# A nanobody against an HPr family phosphocarrier protein

The surface that this nanobody covered on its target, an HPr family phosphocarrier protein, ran along the N-terminal strand. It took in a neighbouring strand on one side and the C-terminal helix on the other. All structures and binding outcomes here were computed, not measured.

Target sequence: MTEKTVVIGSSLDARQAALFVQTASKFDCNIQVAIGDKKINAKSIMGTIALGIVEGQTAVITADGRDEGNAAEELCRLLA

Starting nanobody: EVQLVESGGGLVQPGGSLRLSCAASGFISRILAVGWFRQAPGQEREFVALILWRGGSTDYSDSAKGRFTISRDNAKNTVYLQMNSLKPEDTGVYFCAAARFMSNGRSASDYDYWGQGTQVTVSS

Co-folded model of the target and the binder:
């Protein structure tokens, strides 16, 4: 299991949220995004939109599985 | 992106003190943490201390605990490393580094931006 913390560099609109989910879905692992006490599955478009990813928030990416290191790194890079 | 400039290094006798400064500029709103690392000749960069950019929480290596203090001046976007009770084994080049994301912040690979370093020499 890999856990990384990131400060959101720019807010995600619907298009950017779709790209984030599409990217997360490429990896063979379970991926969670947490902001405060809200947690969602990174492969869920509805969850990602509902989370409301906004510039300046601190997010925690948790990846658990085969590609966990690459998944956490790439998703943090998208959000930073 | 983010630029980091270290200063304050020098020659000091054992038991002495030194304060290093790291001035941050550029897209600093995206910084999660600033860390200090040191490198002795022939060695890998070694974690010394970090401070979270937001909230100001700190972490120290075992060798730094009780002797070194990391702090931040929010108004100047400057991070300091106060080094007390210096020993010859503290000799090396000290680097300031900034991370936009990290695991625990203790690994050099967590940091994307690096200063050029400032020499600290502790010798009689």
């Amino acid at each position: 299991m890999t856990e990384k913390t990131v400060v959101i560099g720019s807010s995600l609109d619907a298009r950017q949220a779709a790209l984030f989910v599409q990217t997360a879905s490429k990896f063979d692992c379970n991926i969670q995004v947490a902001i405060g006490d809200k947690k969602i599955n990174a492969k869920s478009i509805m969850g990602t939109i509902a989370l409301g990813i906004v510039e300046g928030q601190t997010a925690v990416i948790t990846a658990d599985g085969r590609d966990e290191g690459n998944a956490a790194e790439e998703l943090c890079r998208l959000l930073a | 992106e983010v630029q980091l400039v270290e200063s304050g290094g020098g020659l000091v006798q054992p038991g002495g003190s030194l304060r290093l400064s790291c001035a941050a500029s550029g897209f600093i709103s995206r910084i999660l943490a600033v860390g200090w690392f040191r490198q002795a000749p022939g060695q890998e960069r070694e974690f010394v201390a970090l401070i979270l950019w937001r909230g100001g929480s700190t972490d120290y290596s075992d060798s730094a605990k009780g002797r070194f203090t990391i702090s931040r001046d929010n108004a100047k976007n400057t991070v300091y490393l106060q080094m007390n009770s210096l020993k010859p084994e503290d000799t090396g080049v000290y680097f300031c580094a900034a991370a936009r994301f990290m695991s625990n912040g203790r690994s050099a690979s967590d940091y994307d931006y690096w200063g050029q370093g400032t020499q600290v020499t502790v010798s009689s």

Numbering is sequential along each chain and follows no antibody scheme. Each variant was made from the template, meaning the best design up to that point.

## Arg30 to Leu

When the binder carried Arg30 to Leu, its predicted affinity fell. This CDR1 arginine had rested against Gly9 in a target loop. The leucine variant could not be placed reliably, so a loss of reach was only a possible explanation. Arg30 stayed.

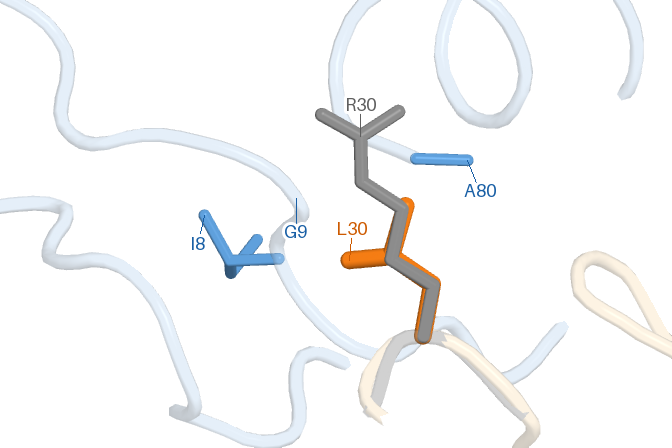
Arg30 to Leu, overlaid on the template pose near target Ile8, Gly9 and Ala80, with the old side chain gray, the new one orange and target residues blue. The close-ups each come from a single predicted structure, whose polar contacts are dashed; some don't hold up in repeat predictions, and the text doesn't count them.

## Arg100 to His, Met102 to Asp and Ser103 to Asp

Once Arg100 to His, Met102 to Asp and Ser103 to Asp were in CDR3, predicted affinity was lower. Arg100 and Met102 had formed backbone-to-backbone hydrogen bonds with target Val7 and Thr5, while Ser103 grazed target Glu3 and Lys4. The variant had no dependable binding geometry. Aspartate suits strand pairing poorly and may have been repelled by Glu3, but no replacement could be blamed individually. The template was kept.

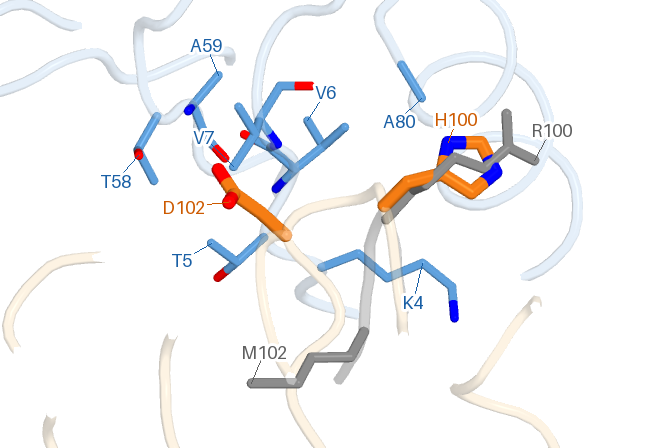
Arg100 to His and Met102 to Asp, overlaid on the template pose near target Thr5, Val6, Val7 and Ala80.

## Leu32 to Met

The modelled affinity conferred by Leu32 to Met trailed that of the template. Leu32 in CDR1 had lain across target Thr5 and Val7, whereas the methionine's placement was uncertain. Both are hydrophobic, so leucine's particular size and branched shape probably mattered. Leu32 was retained.

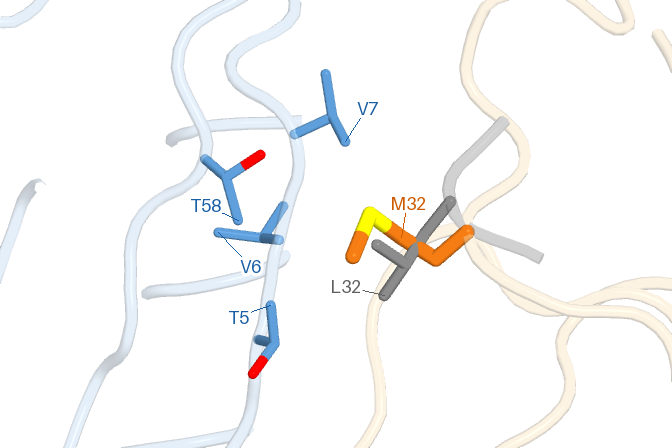
Leu32 to Met beside target Thr5, Val6, Val7 and Thr58.

## Asp110 to Glu

With Asp110 to Glu in the binder, predicted affinity rose. This CDR3 aspartate had brushed target Lys4, and the glutamate kept the negative charge but made no persistent contact with the target. The contacts did not explain the gain. The variant became the template.

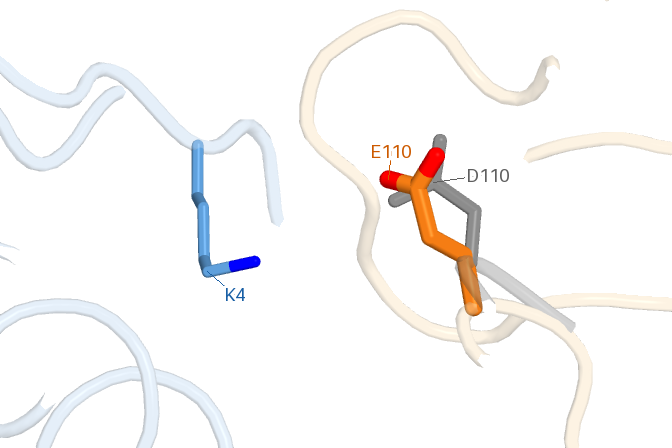
Asp110 to Glu near target Lys4.

## Leu32 to Val, Arg54 to Ser and Gly55 to Asp

Once Leu32 to Val, Arg54 to Ser and Gly55 to Asp were in the sequence, expected affinity was far lower. No trustworthy complex emerged. Valine may have been too short to cover target Thr5 and Val7, and serine too short for the hydrogen bond that Arg54 had made from CDR2 to the backbone of target Gly56. Binder Gly55 had made no lasting contact. The effects could not be separated, and the template stood.

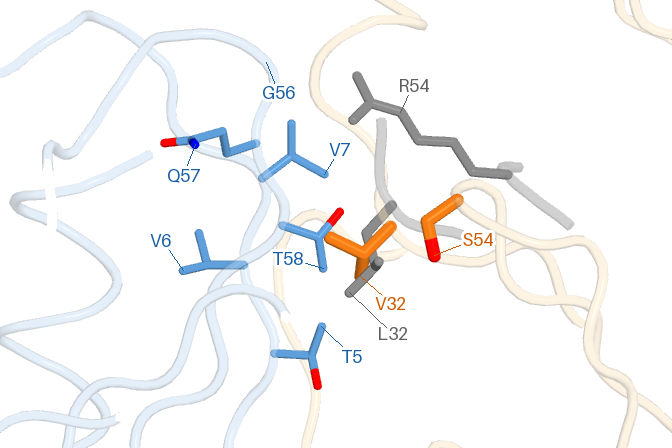
Leu32 to Val and Arg54 to Ser near target Thr5, Val7, Gly56 and Thr58.

## Ile31 to Val and Gly55 to Asp

The predicted affinity conferred by Ile31 to Val with Gly55 to Asp exceeded the template's. Position 31 in CDR1 only skimmed target Val7 before and after, and position 55 still had no regular partner, so the contacts offered no reason. The result did suggest that Asp55 alone had not caused the preceding loss. Both replacements joined Glu110 in the template.

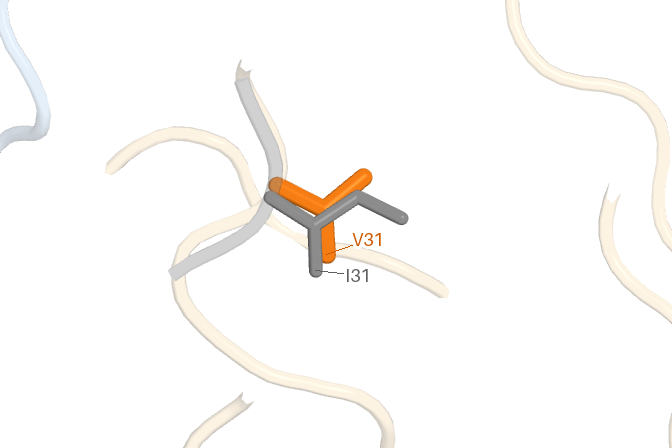
Ile31 to Val, with no target residue close enough to be drawn.

## Ile28 to Thr, Val31 to Ile and Met102 to Phe

When the binder carried Ile28 to Thr, Val31 to Ile and Met102 to Phe, its computed affinity fell sharply. Ile28 in CDR1 had made no sustained contact, Val31 had lightly touched target Val7, and Met102 had paired its backbone with target Thr5. A rigid ring might have crowded that pairing, but the variant's position was unresolved and the cause was not isolated. None was carried forward.

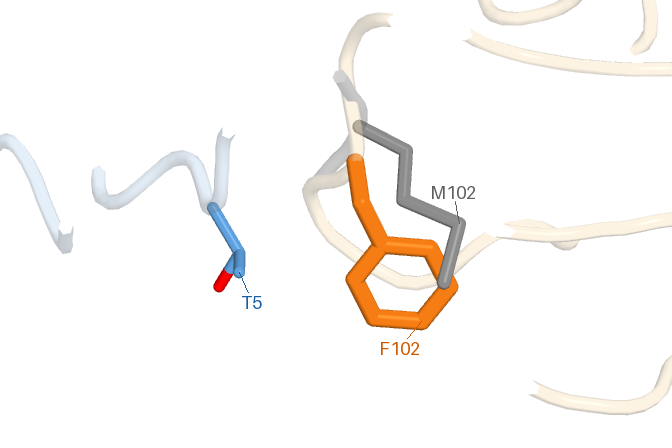
Met102 to Phe, overlaid on the template pose beside target Thr5.

## Arg30 to Ser, Arg54 to Ser and Ser103 to His

Once Arg30 to Ser, Arg54 to Ser and Ser103 to His were in place, predicted affinity was much lower. In this template, each original residue hydrogen-bonded to the target backbone: Arg30 at Gly9, Arg54 at Gly56 and Ser103 at Glu3. Arg54 also bonded to target Thr58. Disturbing polar contacts in all three loops plausibly explained why the variant found no convincing fit. It was set aside.

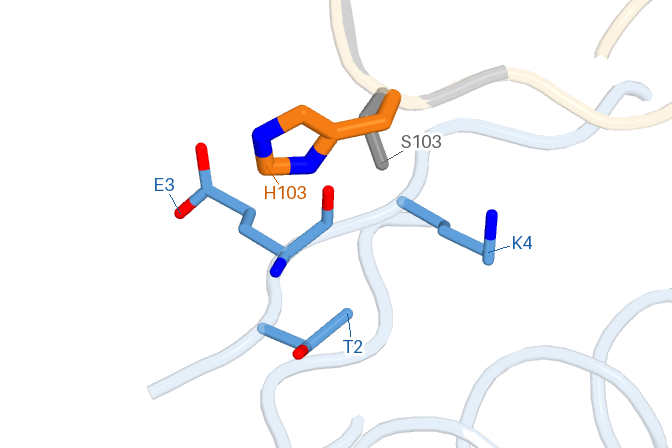
Ser103 to His, overlaid on the template pose near target Thr2, Glu3 and Lys4.

## Phe101 to Gly and Ser103 to Thr

The modelled affinity conferred by Phe101 to Gly with Ser103 to Thr lagged far behind the template's. Phe101 in CDR3 had sat between the target's strand and helix, against Val6, Glu73, Cys76, Arg77 and Ala80. The variant could not be positioned with confidence. Glycine would have emptied that space and loosened the loop, although threonine may also have upset the bond to target Glu3. Neither was kept.

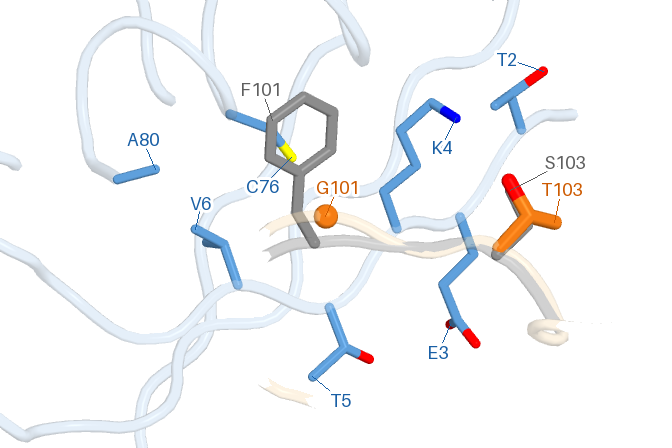
Phe101 to Gly and Ser103 to Thr, overlaid on the template pose near target Glu3, Val6, Cys76 and Ala80.

## Arg100 to Met

With Arg100 to Met in the binder, predicted affinity dropped steeply. Arg100 had been close to target Arg77, so a neutral side chain removed a possible repulsion. However, methionine only grazed target Thr5, Val6 and Val7, without the backbone bond to Val7 or the packing against Ala80. Elsewhere, Arg54 lost its bond to target Thr58, and Phe101 lost its contact with Ala80. Arginine therefore appeared to help seat the wider interface, and it stayed.

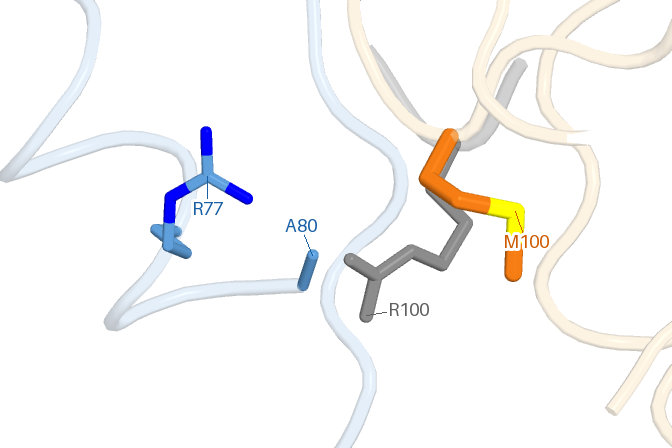
Arg100 to Met near target Arg77 and Ala80.

## Ser29 to Ala, Arg54 to Lys and Phe101 to Tyr

Once Ser29 to Ala, Arg54 to Lys and Phe101 to Tyr were in the sequence, predicted affinity was higher. Tyr101 kept the phenylalanine's packing and added hydrogen bonds to target Glu73 and Arg77, its hydroxyl suiting a hydrophobic site with a charged rim. Lys54 held the bond to target Gly56 but not to Thr58. Ala29 in CDR1 brushed target Val7 as serine had, and Arg30 eased away from target Gly9. Tyrosine was the likeliest source of the gain, though it was not tested alone. All three entered the template.

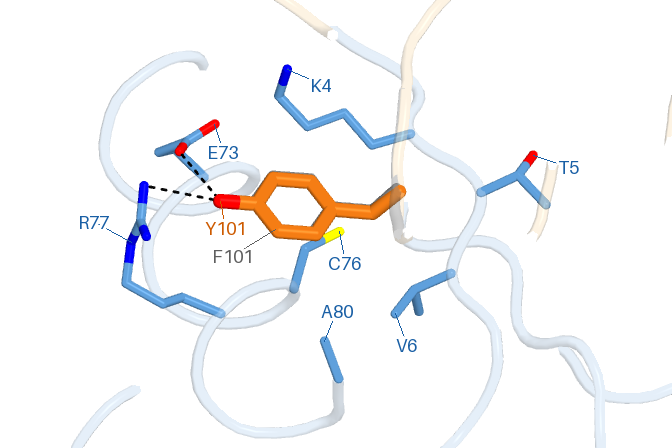
Phe101 to Tyr among target Val6, Glu73, Cys76, Arg77 and Ala80.

## Leu32 to Ala, Lys54 to Arg and Met102 to Ile

The expected affinity conferred by Leu32 to Ala, Lys54 to Arg and Met102 to Ile trailed the template's by a wide margin. Ala32 scarcely reached target Thr5 and Val7, and Arg54 leaned on target Thr58 in place of the bond to Gly56. Ile102 kept its backbone pairing with Thr5, but Arg100 lost its own with Val7. Because arginine had served at position 54 in earlier templates, the small alanine or branched isoleucine seemed the more likely cause. The template was unchanged.

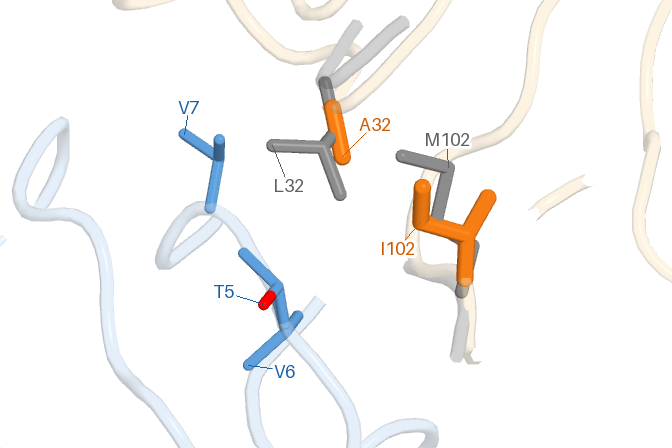
Met102 to Ile and Leu32 to Ala beside target Thr5, Val6 and Val7.

## Ala29 to Ile, Lys54 to Thr and Ser103 to Trp

When the binder carried Ala29 to Ile, Lys54 to Thr and Ser103 to Trp, its predicted affinity fell heavily. Ala29 had been peripheral, but Lys54 had bonded to target Gly56, and Ser103 to both the target's Glu3 backbone and Lys4. Threonine may have lacked the reach and tryptophan the room, although no reliable arrangement was available to confirm either. The variant was dropped.

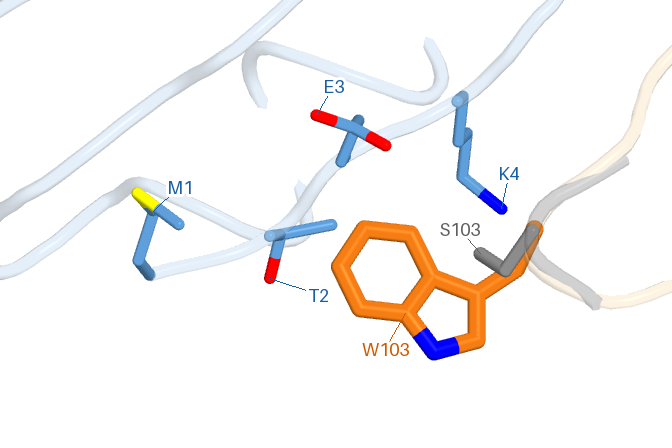
Ser103 to Trp, overlaid on the template pose near target Met1, Thr2, Glu3 and Lys4.

## Lys54 to Thr, Arg100 to Ile and Ser103 to Trp

Once Lys54 to Thr, Arg100 to Ile and Ser103 to Trp were present, computed affinity was far lower. The binding geometry was again uncertain. Besides the bonds at positions 54 and 103, this set put Arg100's contacts with target Val7 and Ala80 at risk. The repeated loss cast suspicion on Thr54 and Trp103 without distinguishing them. The template remained.

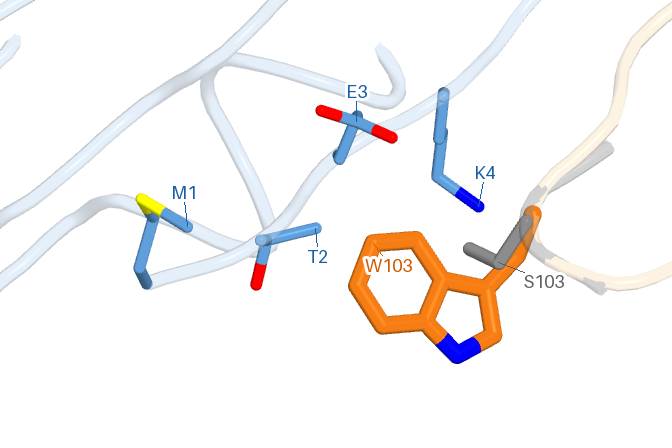
Ser103 to Trp beside target Met1 through Lys4, with the variant laid onto the template pose.

## Arg30 to Trp

The predicted affinity conferred by Arg30 to Trp fell short of the template's. Arg30 had by then only skirted target Val7 and Gly9, whereas tryptophan lay against target Gly9, Glu55 and Gly56. The added packing did not account for the loss. Taken with the leucine variant, the result suggested that this edge suited a flexible, charged side chain better than a hydrophobic one. Arg30 was retained.

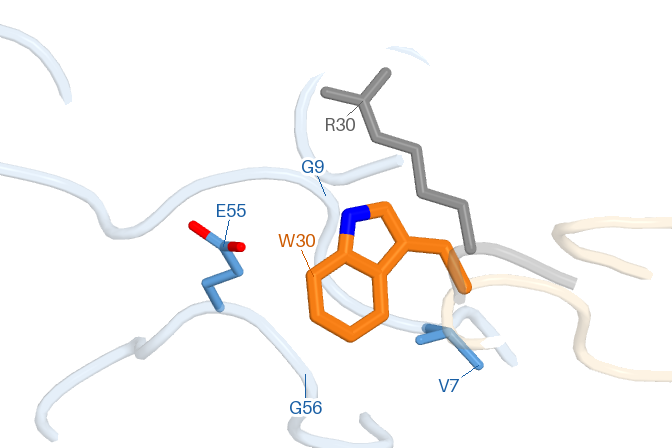
Arg30 to Trp near target Val7, Gly9, Glu55 and Gly56.

## Ser103 to Asp

With Ser103 to Asp in the binder, modelled affinity fell sharply. Serine had bonded to target Glu3 and Lys4, but the variant adopted a different pose, with Asp103 packed against and hydrogen-bonded to target Asn41, and joined to target Ser44 by a backbone hydrogen bond. Aspartate's side chain cannot donate a hydrogen bond as serine's can, and its charge near Glu3 may have further disfavored the original site. Ser103 stayed.

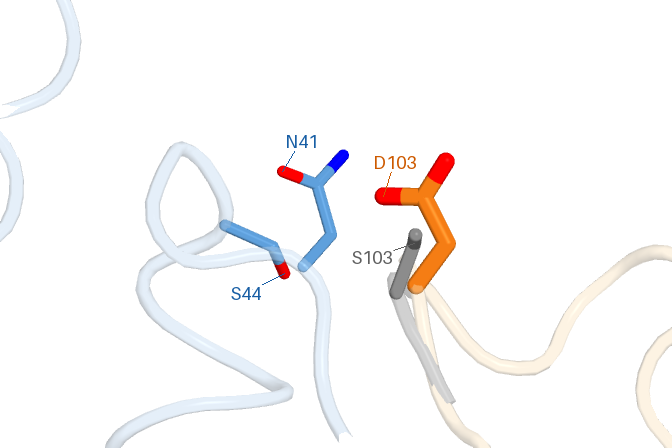
Ser103 to Asp near target Asn41 and Ser44, with the template laid onto the variant's pose.

## The resulting design and the target's preferences

The best design overall was the template formed by Ser29 to Ala, Arg54 to Lys and Phe101 to Tyr, which also carried Val31, Asp55 and Glu110. Its predicted affinity was far above that of the start, and its interface was modelled with confidence.

Final nanobody: EVQLVESGGGLVQPGGSLRLSCAASGFIARVLAVGWFRQAPGQEREFVALILWKDGSTDYSDSAKGRFTISRDNAKNTVYLQMNSLKPEDTGVYFCAAARYMSNGRSASEYDYWGQGTQVTVSS

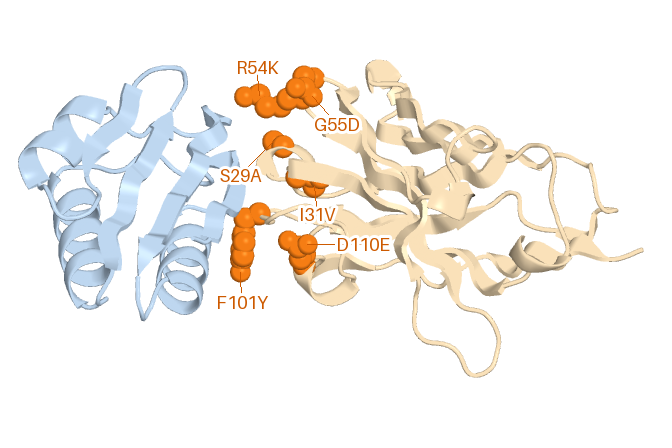
The final complex, with the target pale blue, the binder pale orange and side chains that differ from the start as orange spheres.

The predictions favored a CDR3 that paired its backbone with the target's N-terminal strand, through Arg100 at Val7 and Met102 at Thr5. Between them, position 101 suited an aromatic ring lodged between strand and helix, with tyrosine also able to bond to target Glu73 and Arg77. Position 103 suited a small hydroxyl side chain, serine, beside target Glu3 and Lys4. The other loops supplied Leu32 over target Thr5 and Val7, and a long, positive hydrogen-bond donor at position 54 for the backbone of target Gly56. Arginine was preferred at position 30.

Single replacements argued against leucine or tryptophan at binder position 30, methionine at 32, and especially methionine at 100 or aspartate at 103. Less directly, the combined variants were predicted to disfavor short side chains at 32 and 54, loss of the ring at 101, aspartate, phenylalanine or isoleucine at 102, and added bulk at 103.